# Fitting a minibinder to a MerR family regulator

The site on this MerR family transcriptional regulator from Ideonella posed a mixed chemical problem: a binder had to cover a long, leucine-rich helical surface and an adjoining loop while accommodating the charged, mostly acidic side chains along their edges.

Target sequence: MSRHITTFEAWLSLDEFCRVGALSPDWVRSRLSTGLLQAVAGEAAECFDAAMLQRACRMAALERDFDAVPELAALVADLETEISRLRARLQHLGWEDASETDAQ

Starting binder, 89 residues: MKKKKVTKEDIEEILEYLEAFFGQDKGSLSIIRKLFKEQFKKKDSEKKKEKALKFLKLFVDLNKEELDLLEKIDEVLSKKNEKDKKKKS

Co-folded model of the target and the binder:
Amino acid sequence: MSRHITTFEAWLSLDEFCRVGALSPDWVRSRLSTGLLQAVAGEAAECFDAAMLQRACRMAALERDFDAVPELAALVADLETEISRLRARLQHLGWEDASETDAQ
Amino acid sequence: MKKKKVTKEDIEEILEYLEAFFGQDKGSLSIIRKLFKEQFKKKDSEKKKEKALKFLKLFVDLNKEELDLLEKIDEVLSKKNEKDKKKKS
């Protein structure tokens, strides 16, 4: 069981996705049907990874907290993810520059 | 006392900002305009309208942050080009 935890952490079933994220199954199915959520094409039919879980939880929170239109909630969640990537990239470029300087 | 009235002009100000921000991306702008109108649809109390405006301002603020980060990354890459040019010899 524990020696293959990586497989479990990489993929969630629909039931696990809803349970771990505290997401309504009806909500998830609705967003899958409109294309605002998408399953990962993998070894199993429908699987979800951690990034999709984080995104779905953020979308649900935005809809709950702001009564957000689902499409806008998805756009905001995606934009927040992109900003995180850009921050990480900027930080990485700063570390590379510092390393070059330090190398003399 | 939260004495705030959300008007159609408040919404148009945000859309005008986004139009300047998105510029040439007509497809995205058209979709954004439609979704902004939907966000205010059926908001029949000032509290609900204020919440909707706050959400749209969040979206604007995120777009500003993305642009700022892109500009900073471009600035760093430009400095690397300057270093490469200096080490030409």

All structures were computed rather than measured, so every effect on binding is a prediction.

Initially, the binder's third helix ran along the target from Phe66 to Asp97, while its second helix met the region from Asp67 to Leu72. Each round made one or more swaps in the parent, meaning the best design so far.

## Round 1: E66Q

E66Q left predicted affinity about the same. Binder Glu66 lay against target Leu79, close to the like charge of Glu82. Glutamine kept the packing and removed the charge, suggesting that the repulsion had cost little. The swap was not kept.

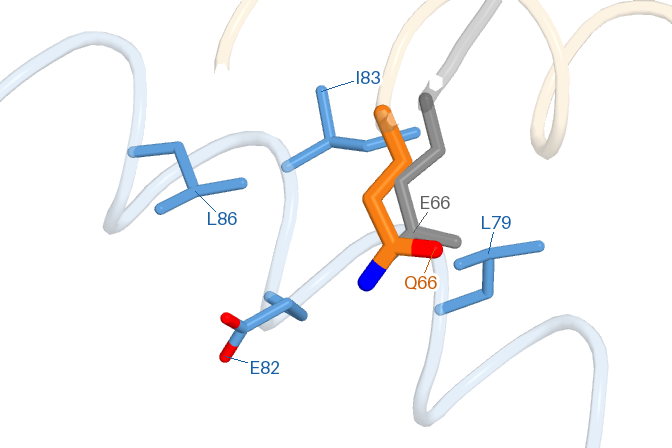
E66Q, with the old side chain gray, the new one orange, and target Leu79, Glu82, Ile83 and Leu86 blue. These views use one predicted model apiece and draw its polar contacts as dashes; the text goes by what most predictions agree on, which may be fewer bonds.

## Round 2: F59Q, L62E, L77M

With F59Q, L62E and L77M, the design ranked far worse. In the parent, binder Phe59 covered target Val76 and Leu79, binder Leu62 met Leu79, Glu80 and Ile83, and binder Leu77 touched Leu93. The variant could not be placed reliably. Putting polar groups on a hydrophobic surface was a plausible cause, though no swap was tested alone.

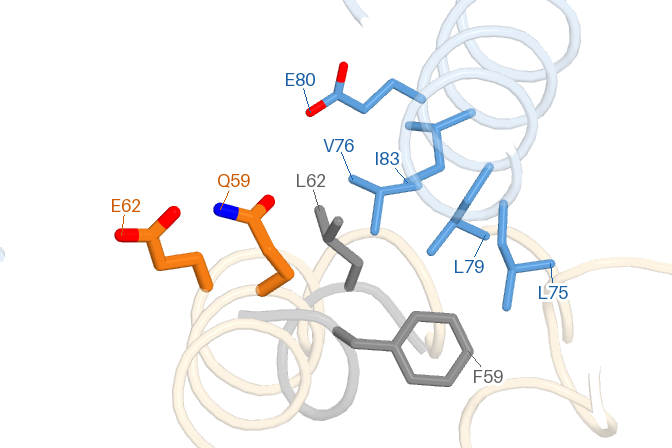
F59Q and L62E beside target Leu75, Val76, Leu79, Glu80 and Ile83.

## Round 3: K83G

K83G made no real difference to the ranking. Binder Lys83 had formed a salt bridge with target Asp97, whereas glycine made no lasting contact. That ion pair near the binder's end appeared dispensable.

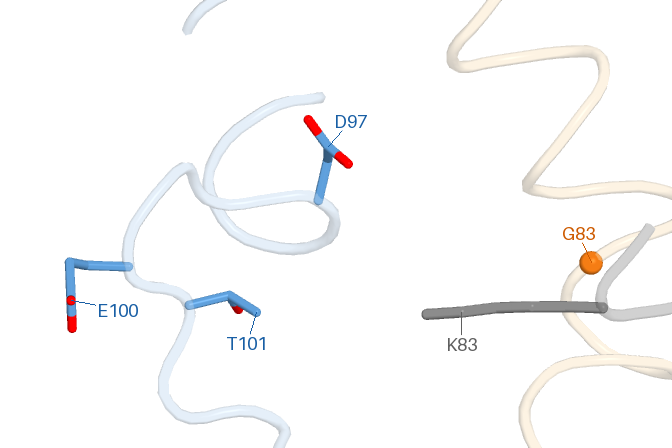
K83G with target Asp97, Glu100 and Thr101.

## Round 4: K51A

The K51A variant was predicted to bind about as well as the parent. Binder Lys51 rested against target Phe66, which alanine only grazed, so this packing probably contributed little. The starting design remained the parent.

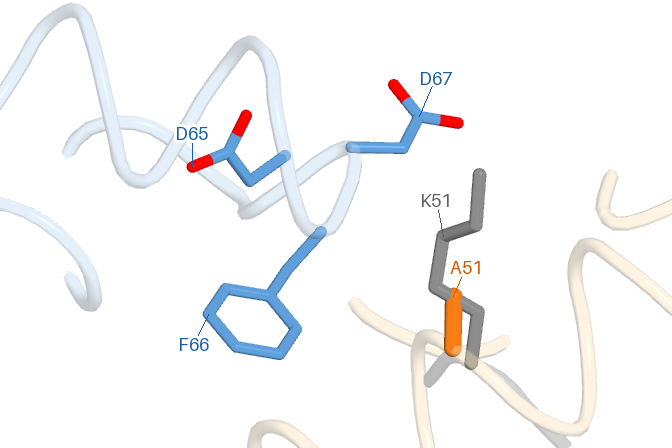
K51A with target Asp65, Phe66 and Asp67.

## Round 5: E38K

Predicted affinity rose with E38K. Binder Glu38 had hardly reached target Val69, but lysine packed against it and formed a salt bridge with target Glu71. Meanwhile, target Asp67 changed its salt bridge partner from binder Lys43 to Lys51. Lysine offers both a hydrocarbon stem and a positive tip, so the gain could have come from packing, ion pairing or simply removing an acid near an acidic patch. This design became the parent.

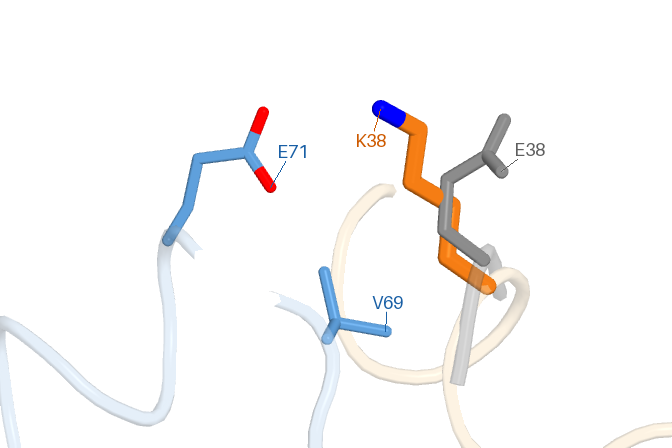
E38K beside target Val69 and Glu71.

## Round 6: K54R

K54R ranked level with the new parent. Lysine and arginine both lay against target Phe66, and the broader guanidinium group brought no evident advantage.

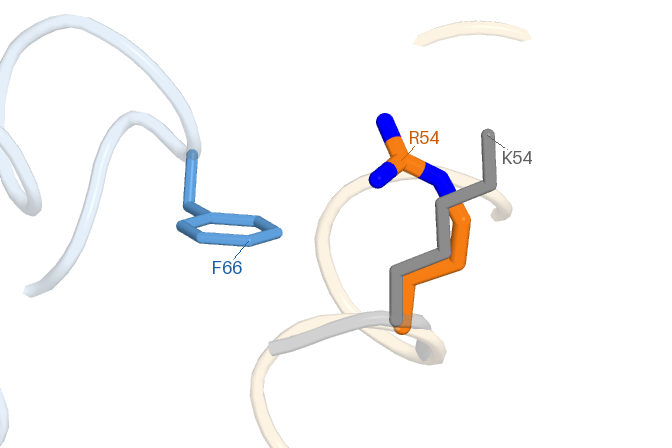
K54R beside target Phe66.

## Round 7: K38Q

Predicted affinity held steady with K38Q. Glutamine lost the salt bridge to target Glu71 but still packed against Val69. The earlier gain therefore seemed to owe more to that packing, or to losing glutamate's charge, than to the ion pair. The parent retained Lys38.

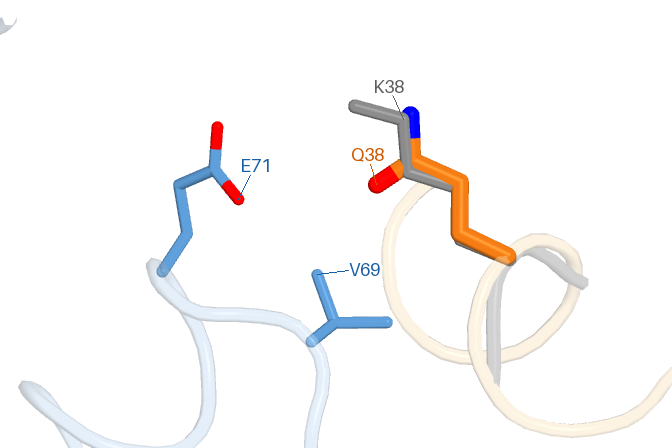
K38Q with target Val69 and Glu71.

## Round 8: K38L, F55Y, L77I

The combination of K38L, F55Y and L77I was predicted to bind worse. Binder Leu38 gave up the bridge to target Glu71 and only brushed Val69, while binder Ile77 skimmed Arg89 and Leu93 where leucine had packed against the latter. Binder Tyr55 kept phenylalanine's contacts with target Leu62, Phe66, Ala68, Leu72 and Val76, adding hydrogen bonds to the backbone of Leu72 and Ala73. Looser packing or the cost of burying a hydroxyl may have outweighed those bonds.

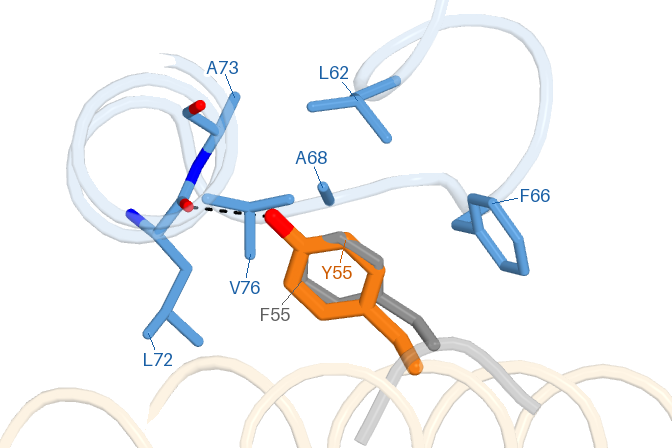
F55Y among target Leu62, Phe66, Ala68, Leu72, Ala73 and Val76.

## Round 9: K38G, F55I, L69M

Predicted affinity fell sharply with K38G, F55I and L69M. No dependable pose emerged, leaving the new contacts unknown. Glycine removed the side chain that had met target Val69 and may have loosened the helix. Isoleucine may have filled the pocket around binder Phe55 poorly, and methionine replaced a leucine that had covered target Ile83, Leu86 and Arg87. Their effects could not be separated.

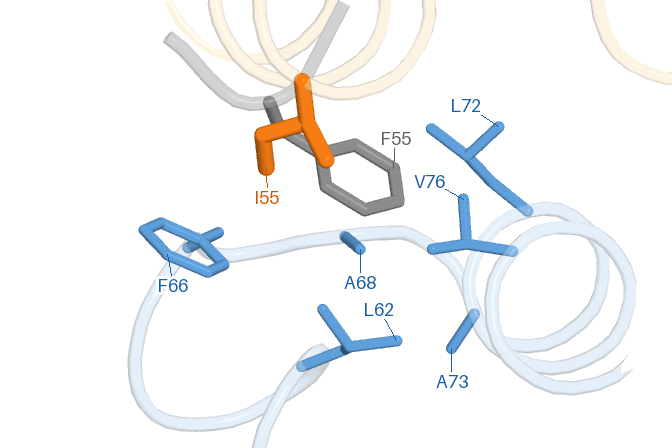
F55I with target Leu62, Phe66, Ala68, Leu72, Ala73 and Val76.

## Round 10: K3N, E66Q, V76W

Together, K3N, E66Q and V76W left the ranking essentially unchanged. Binder position 3 stayed off the interface, and Gln66 still met target Leu79. Binder Trp76 retained valine's contact with target Leu93, hydrogen bonded to its backbone and reached Asp97, while binder Lys80 gained a bridge to Glu100. The extra contacts at this end yielded no net benefit.

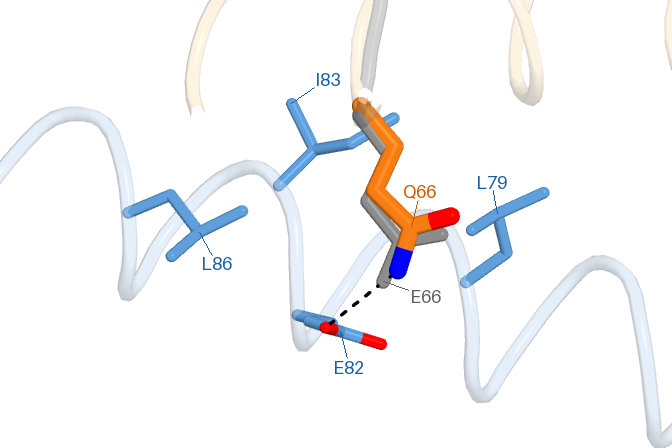
E66Q with target Leu79, Glu82, Ile83 and Leu86.

## Round 11: Q39Y, E66Q, I73V

The design carrying Q39Y, E66Q and I73V ranked far worse. Binder Gln39 had hydrogen bonded to the backbone of target Asp67 and Val69. Tyrosine preserved the packing against Ala68, Val69 and Leu72 but lost those bonds, and neighbouring binder Lys38 lost its contacts too. Binder Val73, smaller than isoleucine, kept target Leu90 but let go of Leu86 and Arg89. Binder Gln66 touched Leu79 and Glu82, and since E66Q alone had been neutral, the other swaps were likelier causes.

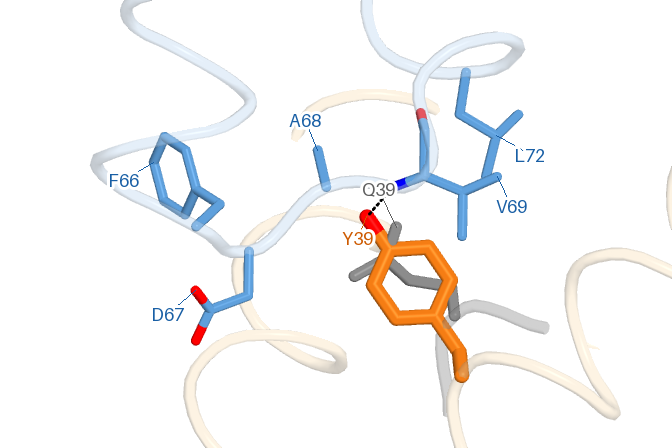
Q39Y beside target Phe66, Asp67, Ala68, Val69 and Leu72.

## Round 12: S30E, K54N, D61K

S30E, K54N and D61K produced no appreciable change in predicted affinity. Binder positions 30 and 61 had no persistent target contact before or after. Asn54 scarcely reached target Phe66, suggesting that lysine's packing there was optional.

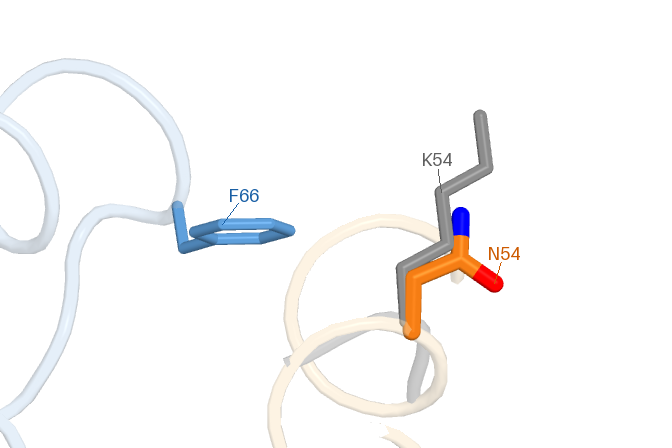
K54N beside target Phe66.

## Round 13: Q39D

Q39D alone was predicted to bind far worse. Aspartate held none of glutamine's backbone hydrogen bonds or packing, and binder Lys38 again lost target Val69 and Glu71. Aspartate is shorter, lacks a side-chain hydrogen bond donor and would bring negative charge toward target Asp67. Taken with the tyrosine variant, this pointed to glutamine's amide as an anchor on the target loop.

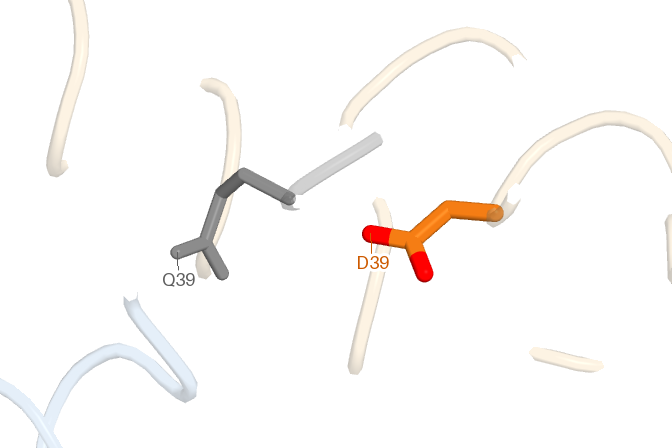
Q39D, with the old binder laid onto the new pose and no target residue near enough to draw.

## Round 14: K80E

K80E ranked on a par with the parent. The binder lost its salt bridge to target Glu96, and the new glutamate sat near the like charge of Asp97. Even charge reversal was tolerated, perhaps because water screened this end of the interface.

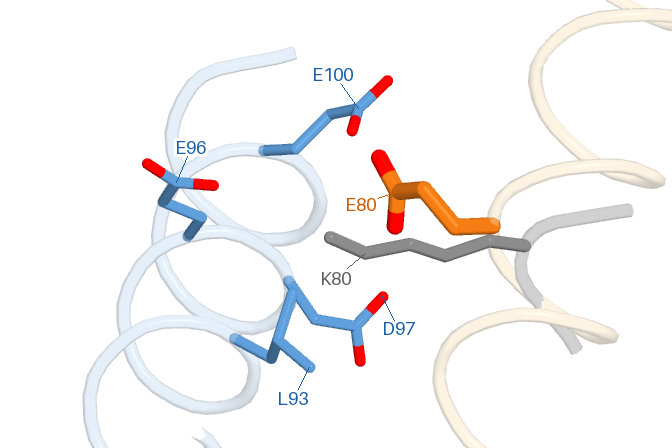
K80E with target Leu93, Glu96, Asp97 and Glu100.

## Round 15: L69E, K80M, K83N

Predicted affinity stayed about level with L69E, K80M and K83N. Binder Glu69 lost leucine's contact with target Ile83 but kept Leu86 and Arg87, forming a salt bridge with the arginine. Binder Met80 traded the Glu96 bridge for a faint touch on Leu93, and Asn83 lost lysine's already marginal contacts. Binder Glu65, Glu66 and Lys72 gained packing against target Arg87, Ile83 and Trp95, respectively. Gains and losses may have cancelled, and the parent stayed.

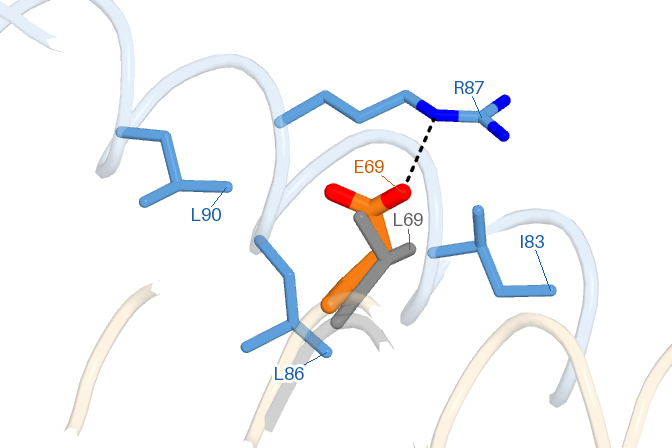
L69E among target Ile83, Leu86, Arg87 and Leu90.

## Round 16: E50R, K57R, D68K

With E50R, K57R and D68K, the design was predicted to bind better. None of these binder positions touched the target consistently before or after, so contacts did not explain the result. A more positive binder might have suited the acidic target, or the helix might have been stabilized. All three swaps were carried forward, with none individually credited.

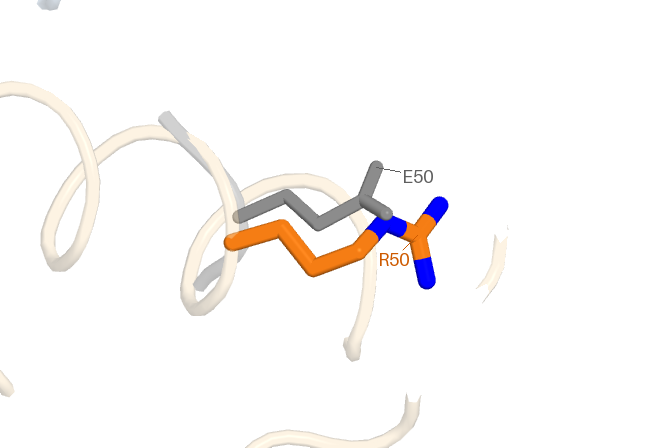
E50R, with no target residue close enough to show.

## Round 17: L35I

L35I caused a large fall in predicted affinity. Isoleucine still met target Glu71 and Leu72, but the pose shifted. Binder Phe55 lost target Ala68 and Leu72, and binder Lys54 left Phe66. New contacts from binder Phe22, Leu56 and Glu66 to target Leu79, Leu72 and Arg87, respectively, did not compensate. Branching closer to the backbone probably disturbed the fit around target Leu72.

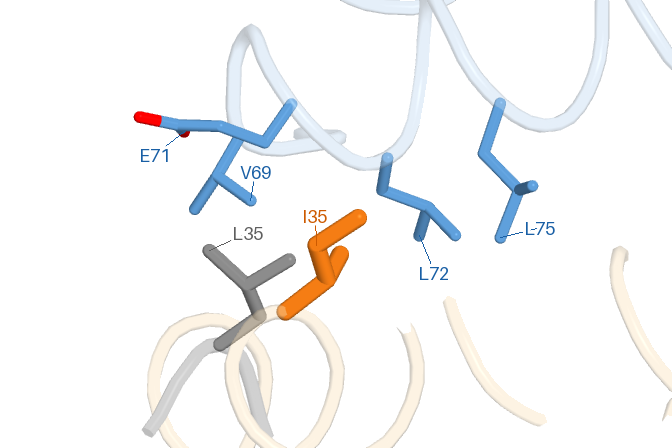
L35I beside target Val69, Glu71, Leu72 and Leu75.

## Round 18: K54E, E65K, K72R

The K54E, E65K and K72R variant ranked about the same as the parent. Binder Glu54 and Arg72 maintained packing against target Phe66 and Leu90, respectively. Binder Lys65 lost glutamate's contact with target Ile83 and faced Arg87 with a like charge instead of a salt bridge. Binder Lys51 also lost target Phe66 and Asp67. These flanking interactions appeared negotiable, and the swaps were not kept.

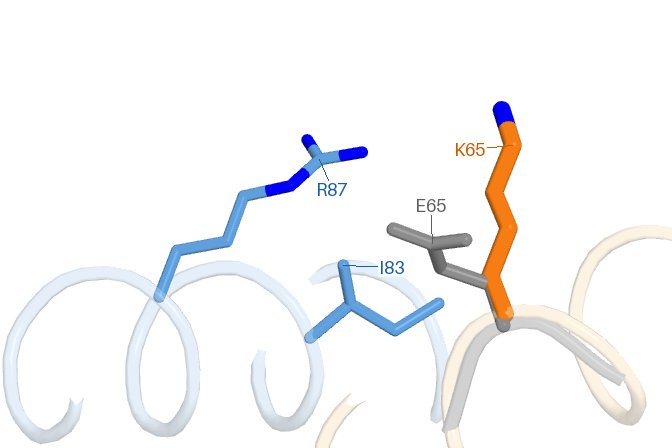
E65K with target Ile83 and Arg87.

## What the predictions favored

The best design came from round 16. It carried E38K, E50R, K57R and D68K, ranked better than the start and had a confidently modelled interface.

Final sequence: MKKKKVTKEDIEEILEYLEAFFGQDKGSLSIIRKLFKKQFKKKDSEKKKRKALKFLRLFVDLNKEELKLLEKIDEVLSKKNEKDKKKKS

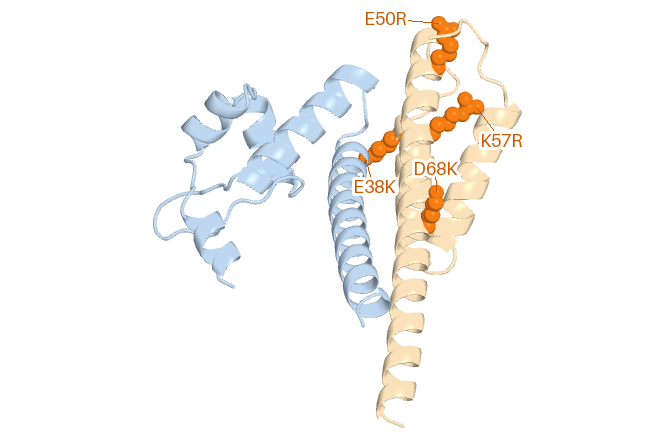
The final complex, with the target pale blue, the binder pale orange and side chains that differ from the start as orange spheres.

Around the target loop, the predictions favored leucine at binder position 35 and glutamine at 39, the preferences most clearly shown by single swaps. At 38, they favored lysine or glutamine reaching target Val69. Binder Phe55, Phe59, Leu62 and Ile73 covered the hydrophobic surface and seemed best left large and nonpolar, although that evidence came from combined swaps. Added positive charge away from the interface may also have helped.

The changes to avoid were isoleucine at binder position 35, acids at 38 or 39 and, less certainly, polar replacements at 59 and 62. Binder positions 51, 54, 65, 66, 80 and 83 tolerated change, suggesting that a close fit at the loop and hydrophobic coverage mattered more to predicted affinity than peripheral salt bridges.